Scientist: The target is a circularly permuted BMC domain of PduB, a bacterial microcompartment shell protein from Limosilactobacillus reuteri: KAGHLELQFTARAAGAAHLGLGAVEGKAFGLICGCPSGIGVVMGDKALKTAGVEPLNFTSPSHGTSFSNEGCLTITGDSGAVRQAVMAGREVGLKLLSQF

The starting design is a 70-residue minibinder: SPPAYIRLFFDAKDKQGRTRSLKVSYDEYEGEEVEVEELEVELESGEIVSFSELSDEEQEKVREAVRAMQ

Backbone model:
């Protein structure tokens, strides 16, 4: 079955690549993506509800400049909160991709 | 099960004590543990280095970053 997740996390954004994605220097950065894009939407929603993080951007084929069949949320905030948000998105994304 | 593609970014000091940015990428499948010592690390330049070529601080940061995603 086609589908995947992509998850990125840094406790402290500093590099040009992260700053180019909208990361805030010195704060944590997370990227939460799911394919197909509907999975990414659910993952992102769970992430935002789980911890006190700030959304930076969300892209999908239907709502942004995404070049792929992915829904991707980027977030910033305290490192503990961002980690919790990324892990919550991961958990729900894995459930959506797995068979019940 | 479908994979999760994990990308971890962090700064650490190389063997000369200079700070550099590292990117660690791996695929994660349910029920499988990541073999940290087998990971390859990408430098900001695009150069790929093996785990064994990293400084002690860099190796510890890779382990910490992977553990944090467990």
């Amino acid at each position: 079955k086609a589908g995947h997740l992509e998850l990125q996390f840094t406790a402290r954004a500093a590099g040009a690549a992260h700053l180019g994605l909208g990361a805030v220097e010195g704060k944590a950065f997370g990227l939460i993506c799911g394919c197909p894009s509907g999975i990414g939407v659910v993952m992102g929603d769970k992430a935002l509800k789980t911890a006190g993080v700030e959304p930076l951007n969300f892209t999908s084929p239907s709502h942004g400049t995404s070049f792929s069949n992915e829904g991707c949320l980027t977030i910033t905030g305290d490192s503990g909160a961002v980690r919790q948000a990324v892990m919550a998105g991961r958990e729900v994304g894995l459930k959506l991709l797995s068979q019940f | 099960s479908p994979p999760a593609y994990i990308r971890l970014f962090f700064d650490a000091k190389d063997k000369q004590g200079r700070t550099r940015s590292l990117k660690v990428s791996y695929d994660e499948y349910e029920g499988e543990e990541v073999e940290v010592e087998e990971l390859e690390v990408e430098l900001e330049s695009g150069e790929i280095v093996s785990f064994s070529e990293l400084s002690d601080e860099e190796q510890e940061k890779v382990r910490e970053a992977v553990r944090a995603m467990q």

Where is the site?

Colleague: It covers the target's strand from His4 to Thr10, loop residues Gly3, Ala11 and Arg12, and helical residues His18, Arg83, Val86, Met87, Arg90 and Leu97. The structures and binding outcomes are all computational estimates, and none has been measured. The starting sequence, our first working design, has no reliable placement on the target, so its contacts are unknown.

Scientist: The first trial is Tyr5Arg, in the binder's first strand. Does it hurt or help binding?

Colleague: It hurts slightly, by prediction. A flexible cation replaces an aromatic ring, so the ring may have some value.

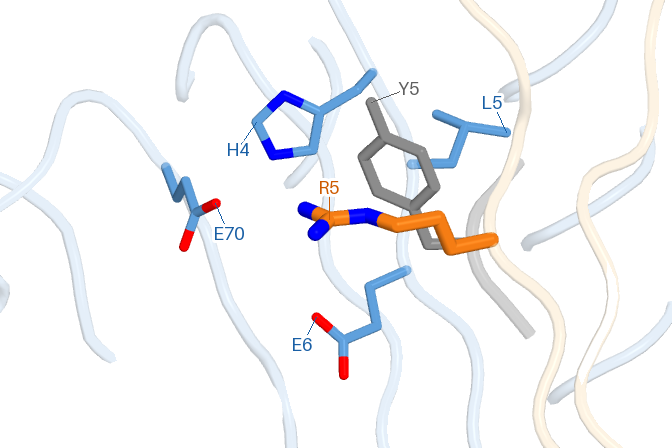
Tyr5Arg near target His4, Leu5, Glu6 and Glu70, with the old side chain gray, the new one orange and target residues blue. These views use one predicted model apiece and draw its polar contacts as dashes; some don't hold up in repeat predictions, and the text doesn't count them.

Scientist: True or false: with Glu28Trp, in its second strand, the binder no longer binds as well as the working design.

Colleague: True, it is predicted to bind less well. The lost negative charge or the added bulk could be responsible.

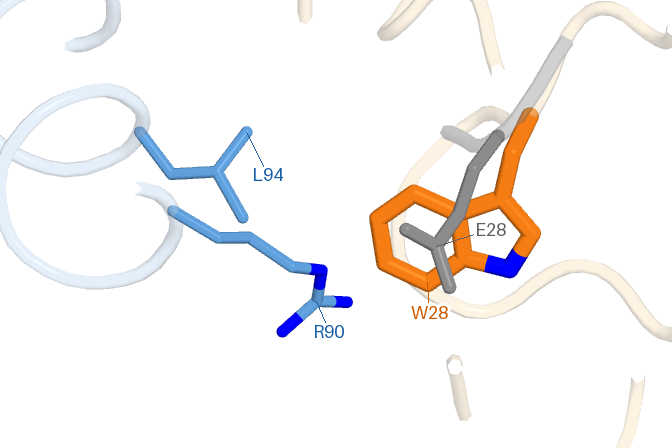
Glu28Trp near target Arg90 and Leu94.

Scientist: Does Tyr5His reduce the binder's affinity?

Colleague: No, computed affinity seems steady. Histidine keeps a flat aromatic ring, which may let it stand in for tyrosine.

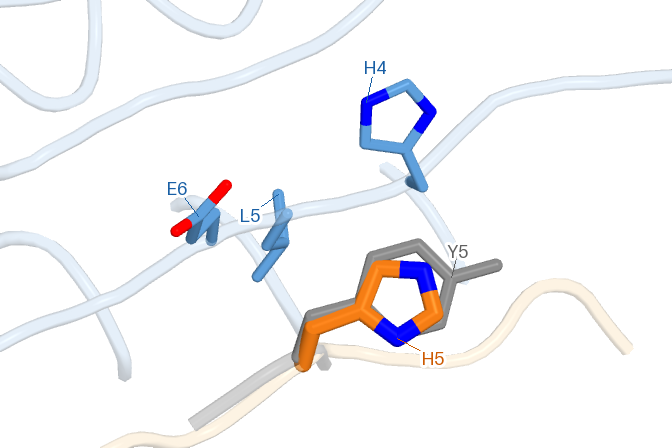
Tyr5His with target His4, Leu5 and Glu6.

Scientist: How would binding shift with Met69Tyr, in the binder's helix?

Colleague: It would likely weaken, according to the prediction. A rigid ring may fit poorly where flexible methionine can adapt.

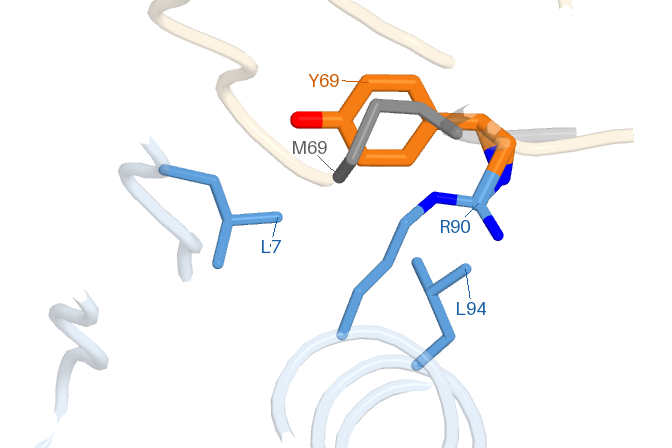
Met69Tyr near target Leu7, Arg90 and Leu94, with the old binder laid onto the new pose.

Scientist: Is the Asp11Leu variant, altered in the first strand, predicted to be the better binder?

Colleague: No, predicted worse. Leucine branches like aspartate but is nonpolar, which suggests the carboxylate matters.

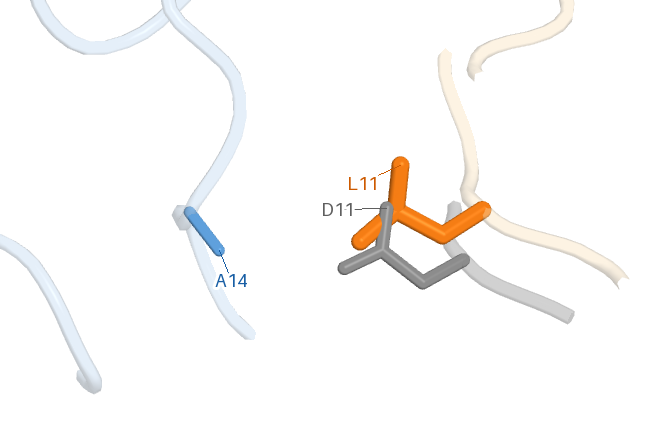
Asp11Leu beside target Ala14.

Scientist: Give a verdict on Arg7Ser, in the same strand: tighter, looser or the same?

Colleague: About the same, as modelled. The binder apparently needs neither arginine's length nor its charge here.

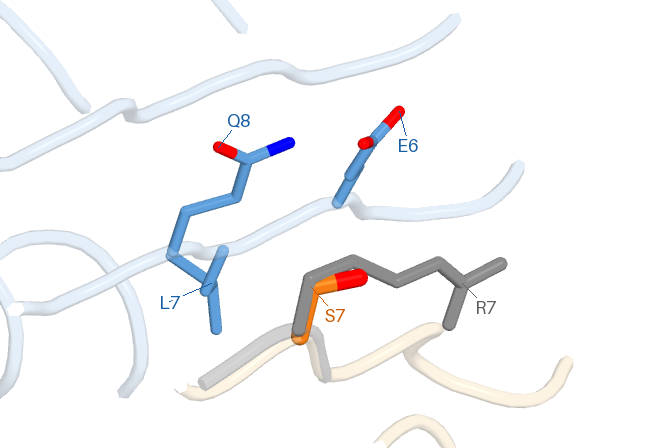
Arg7Ser with target Glu6, Leu7 and Gln8.

Scientist: Say whether Arg7Met hurts or helps.

Colleague: Neither, by prediction. Methionine is long but neutral, again suggesting that the charge is dispensable.

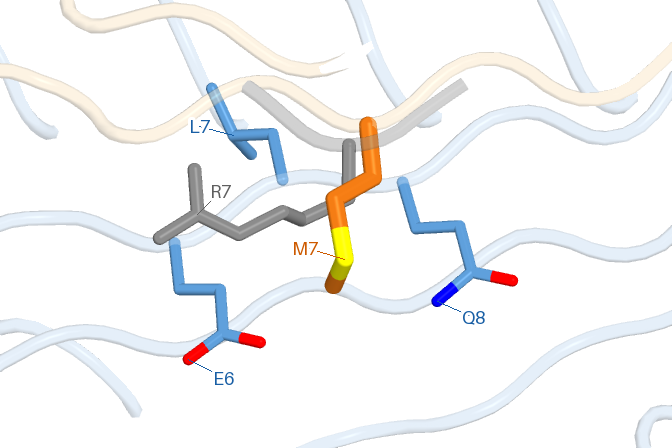
Arg7Met with target Glu6, Leu7 and Gln8.

Scientist: True or false: Tyr5Glu leaves binding weaker than the working design's.

Colleague: True, it is computed to bind less well. Losing the ring may cost something, and glutamate generally suits strands less than tyrosine does.

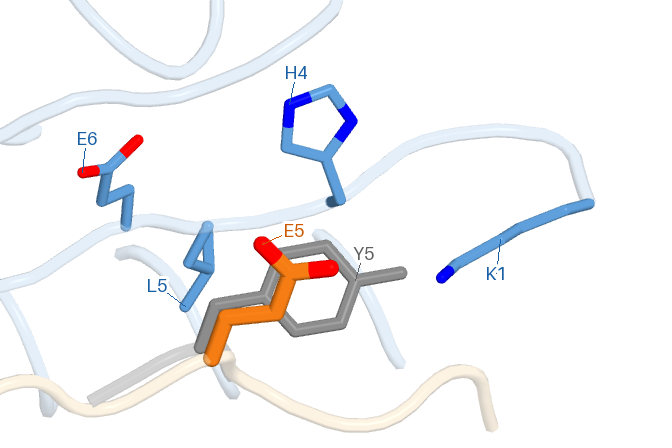
Tyr5Glu near target Lys1, His4, Leu5 and Glu6.

Scientist: Does Met69Asp reduce affinity?

Colleague: Yes, predicted affinity seems to decrease. Aspartate is short, charged and a poor helix former. Since tyrosine also loses, this position may prefer a flexible, nonpolar chain.

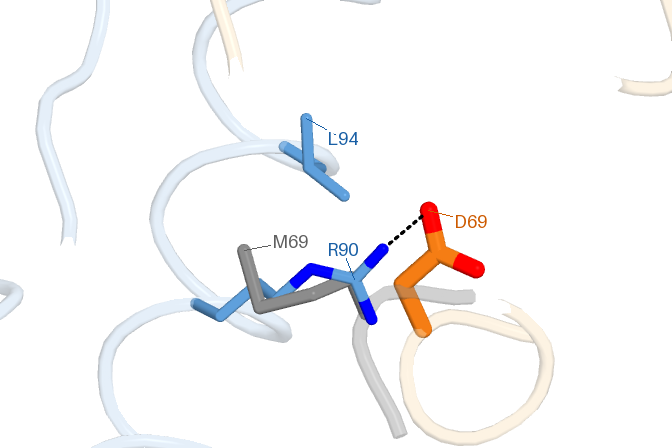
Met69Asp near target Arg90 and Leu94, with the old binder laid onto the new pose.

Scientist: How would binding shift if the binder took on Tyr5Asn?

Colleague: It is expected to weaken. Of the replacements, only histidine matches tyrosine, which points to a preference for a ring over polarity alone.

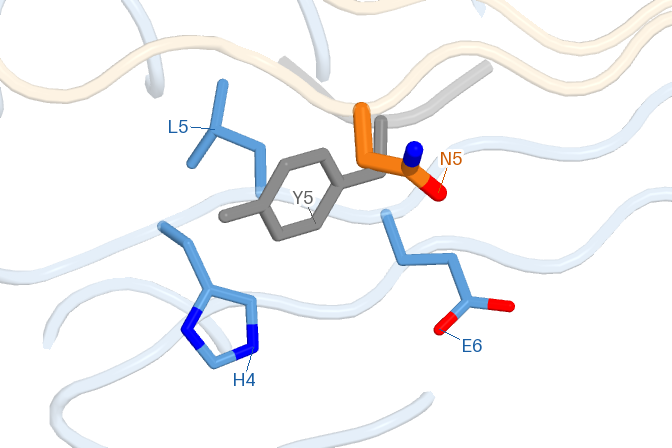
Tyr5Asn with target His4, Leu5 and Glu6.

Scientist: Is the Glu28Asp variant predicted to bind better?

Colleague: No, predicted worse. The charge survives on a shorter chain, so, taken with the tryptophan result, both charge and reach may count.

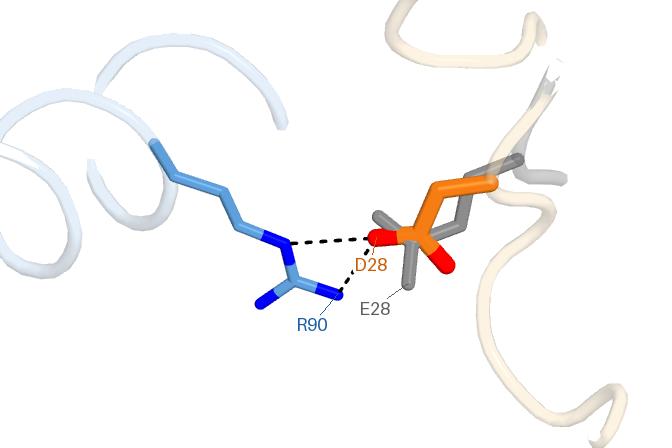
Glu28Asp beside target Arg90.

Scientist: Tighter, looser or the same for Lys23Arg, in the binder's second strand?

Colleague: Looser, as modelled, although the positive charge is kept. There are no dependable contacts to explain it.

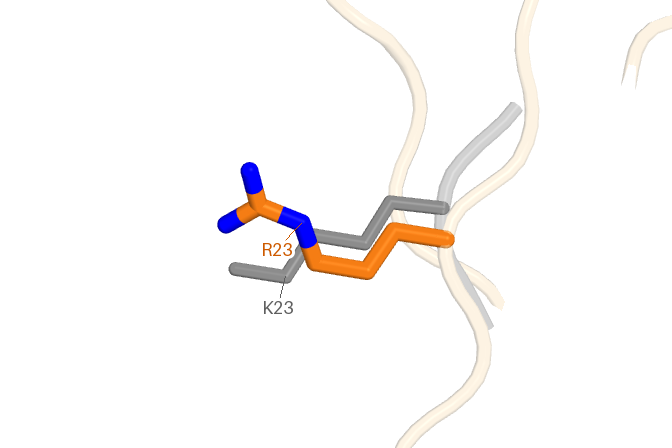
Lys23Arg, with no target residue close enough to draw.

Scientist: Does Arg7Asn hurt or help?

Colleague: It hurts predicted binding. Serine and methionine are tolerated, so lost charge is an unlikely cause. Asparagine's low preference for strands is more plausible.

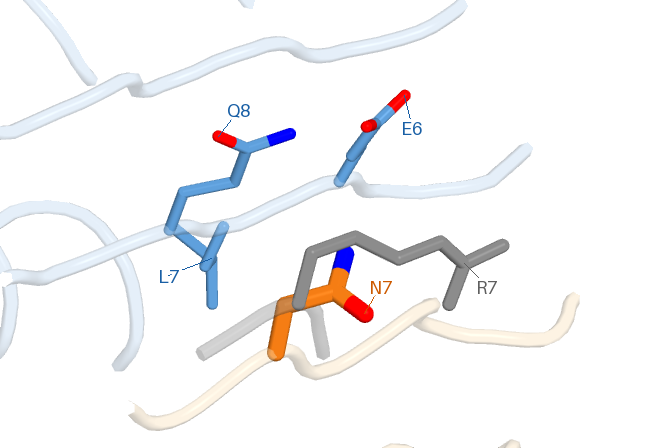
Arg7Asn with target Glu6, Leu7 and Gln8.

Scientist: True or false: with Ala68Met in its helix, the binder no longer binds as well.

Colleague: False, it is predicted to bind about as well. The larger nonpolar chain seems to add nothing, and the working design is still the starting sequence.

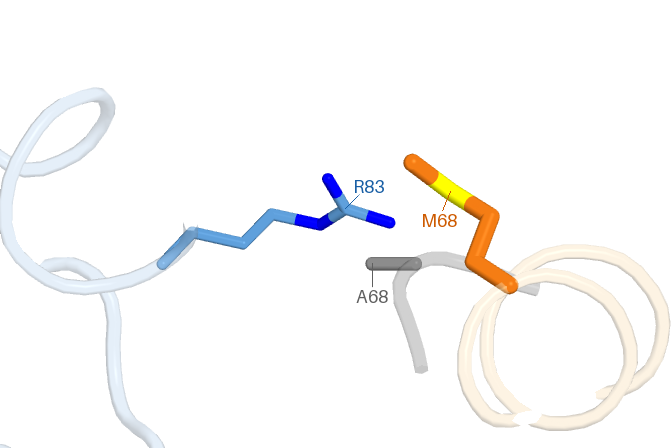
Ala68Met beside target Arg83.

Scientist: Does Phe9Glu, at a first-strand binder position with no established contacts, reduce affinity?

Colleague: No, predicted affinity increases greatly, and the mutation joins the working design. The binder now has a well-defined placement. Its Glu9 makes backbone hydrogen bonds with the backbone of target Phe9 and Ala11, rests against target Thr10, and hydrogen bonds to target Thr10 and His18. A carboxylate probably suits these polar neighbours better than a phenyl ring, helping the two strands pair.

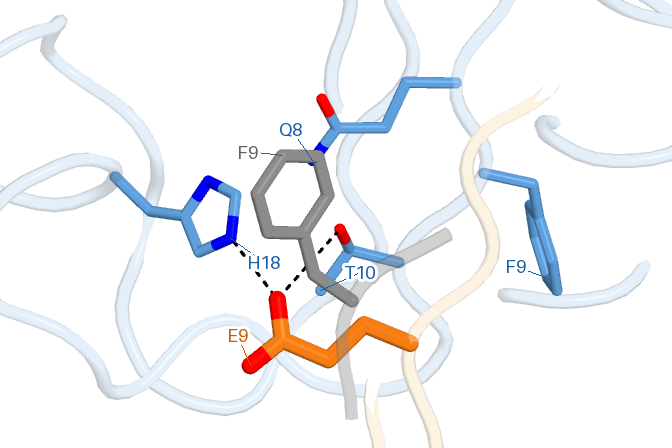
Phe9Glu with target Gln8, Phe9, Thr10 and His18.

Scientist: How would binding shift with Ala65Glu? That alanine, in the binder's helix, makes no lasting contact with the target.

Colleague: It would probably strengthen, by prediction, so this mutation is carried forward too. Binder Glu65 forms a salt bridge with target Arg83, the likely source of the gain. Elsewhere, binder Met69 settles against target Val86, while binder Glu9 loses its hydrogen bond to target Thr10.

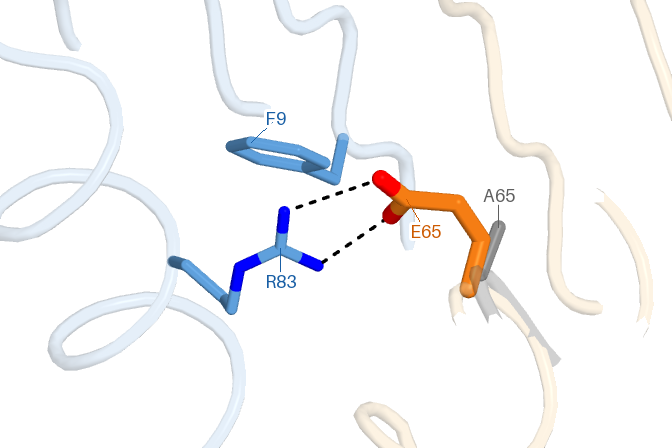
Ala65Glu with target Phe9 and Arg83.

Scientist: Glu65Gln neutralizes the binder residue that pairs with target Arg83. Is this variant predicted to be the better binder?

Colleague: No, predicted comparable, so Glu65 stays. Glutamine hydrogen bonds to the same arginine, suggesting that a neutral polar partner is enough. Binder Pro2 also comes to touch target Leu97, while binder Met69 loses its packing against target Val86 and its backbone hydrogen bond to target Arg90.

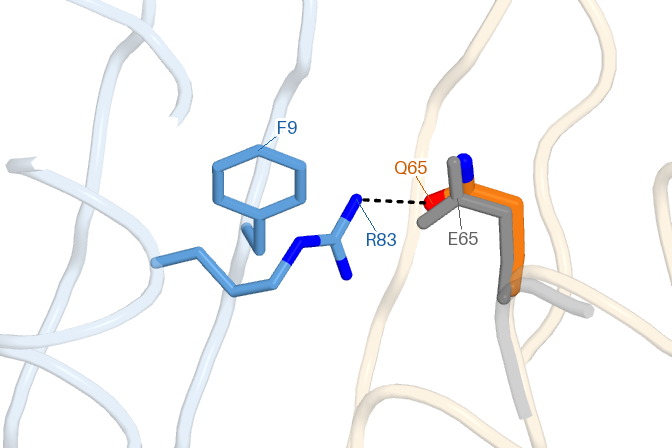
Glu65Gln with target Phe9 and Arg83.

Scientist: Give a verdict on Pro3Leu. That proline, in the binder's first strand, shares a backbone hydrogen bond with target Leu5.

Colleague: Tighter, as modelled, and the working design takes it on. Leucine keeps that bond, binder Tyr5 now leans against target His4, and binder Glu9 loses its hydrogen bond to target His18. The leucine gains no contact itself, so the benefit may lie in removing proline, which tends to distort strands.

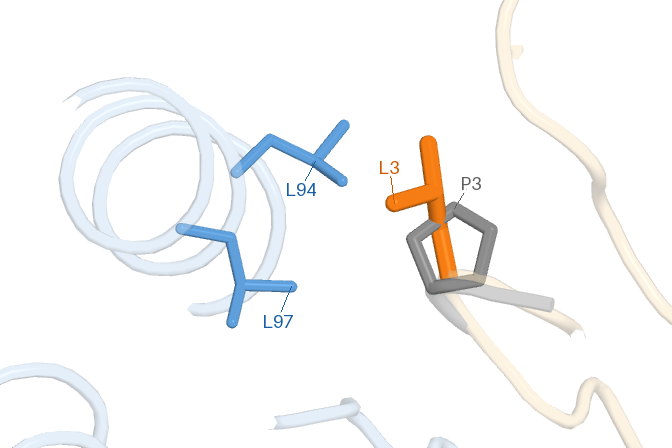
Pro3Leu near target Leu94 and Leu97.

Scientist: Does Arg7Met hurt or help in this working design? Binder Arg7 pairs through its backbone with target Leu7 and Phe9, and lies against target Gln8.

Colleague: Neither, by prediction, so arginine stays. Methionine preserves all those contacts, which probably explains the tie. Binder Leu3 gains contact with target Lys1 and Leu97, and binder Glu30 forms a salt bridge with that lysine. Meanwhile, binder Tyr5 leaves target His4, and binder Gln70 loses its backbone hydrogen bond to target Arg90.

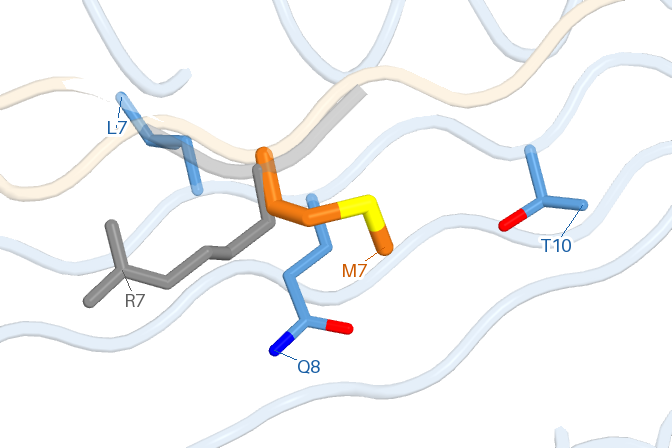
Arg7Met with target Leu7, Gln8 and Thr10.

Scientist: Which design is best overall?

Colleague: The one carrying Pro3Leu, Phe9Glu and Ala65Glu, predicted to bind far better than the start, with a confidently modelled interface: SPLAYIRLEFDAKDKQGRTRSLKVSYDEYEGEEVEVEELEVELESGEIVSFSELSDEEQEKVREEVRAMQ

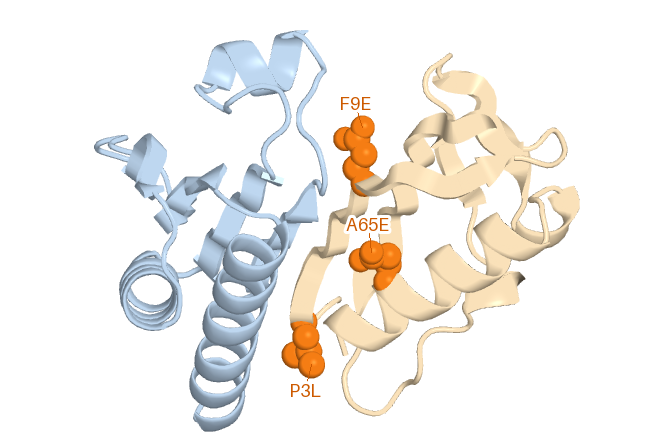
The final complex, with the target pale blue, the binder pale orange and the side chains that differ from the start as orange spheres.

Scientist: So what does this target want from a binder?

Colleague: The predictions favor a strand paired with the target's own. Binder residues 3, 5, 7 and 9 make backbone hydrogen bonds along target Leu5, Leu7, Phe9 and Ala11, while binder Ala4 and Ile6 add nonpolar contact with those two leucines.

Along the binder's strand, they favor leucine over proline at 3 and an aromatic ring at 5, which meets target His4 and Glu6. Position 7 accepts arginine or methionine, and serine in the starting design. Glutamate in place of phenylalanine at 9 brings the largest predicted gain, though its hydrogen bonds to target Thr10 and His18 are absent from the best design, so they cannot be the whole explanation.

Scientist: And around that pairing?

Colleague: The predictions favor acidic partners for the target's arginines: binder Asp11 for Arg12, Glu28 for Arg90 and Glu65 for Arg83, with glutamine comparable at 65. The first two salt bridges may explain the losses at binder positions 11 and 28, though those trials lack reliable poses. Binder Met69 supplies a flexible, nonpolar chain against target Val86 and Arg90.

On the binder, the predictions disfavor asparagine at 5 or 7, glutamate or, mildly, arginine at 5, leucine at 11, arginine at 23, tryptophan or aspartate at 28, and tyrosine or aspartate at 69.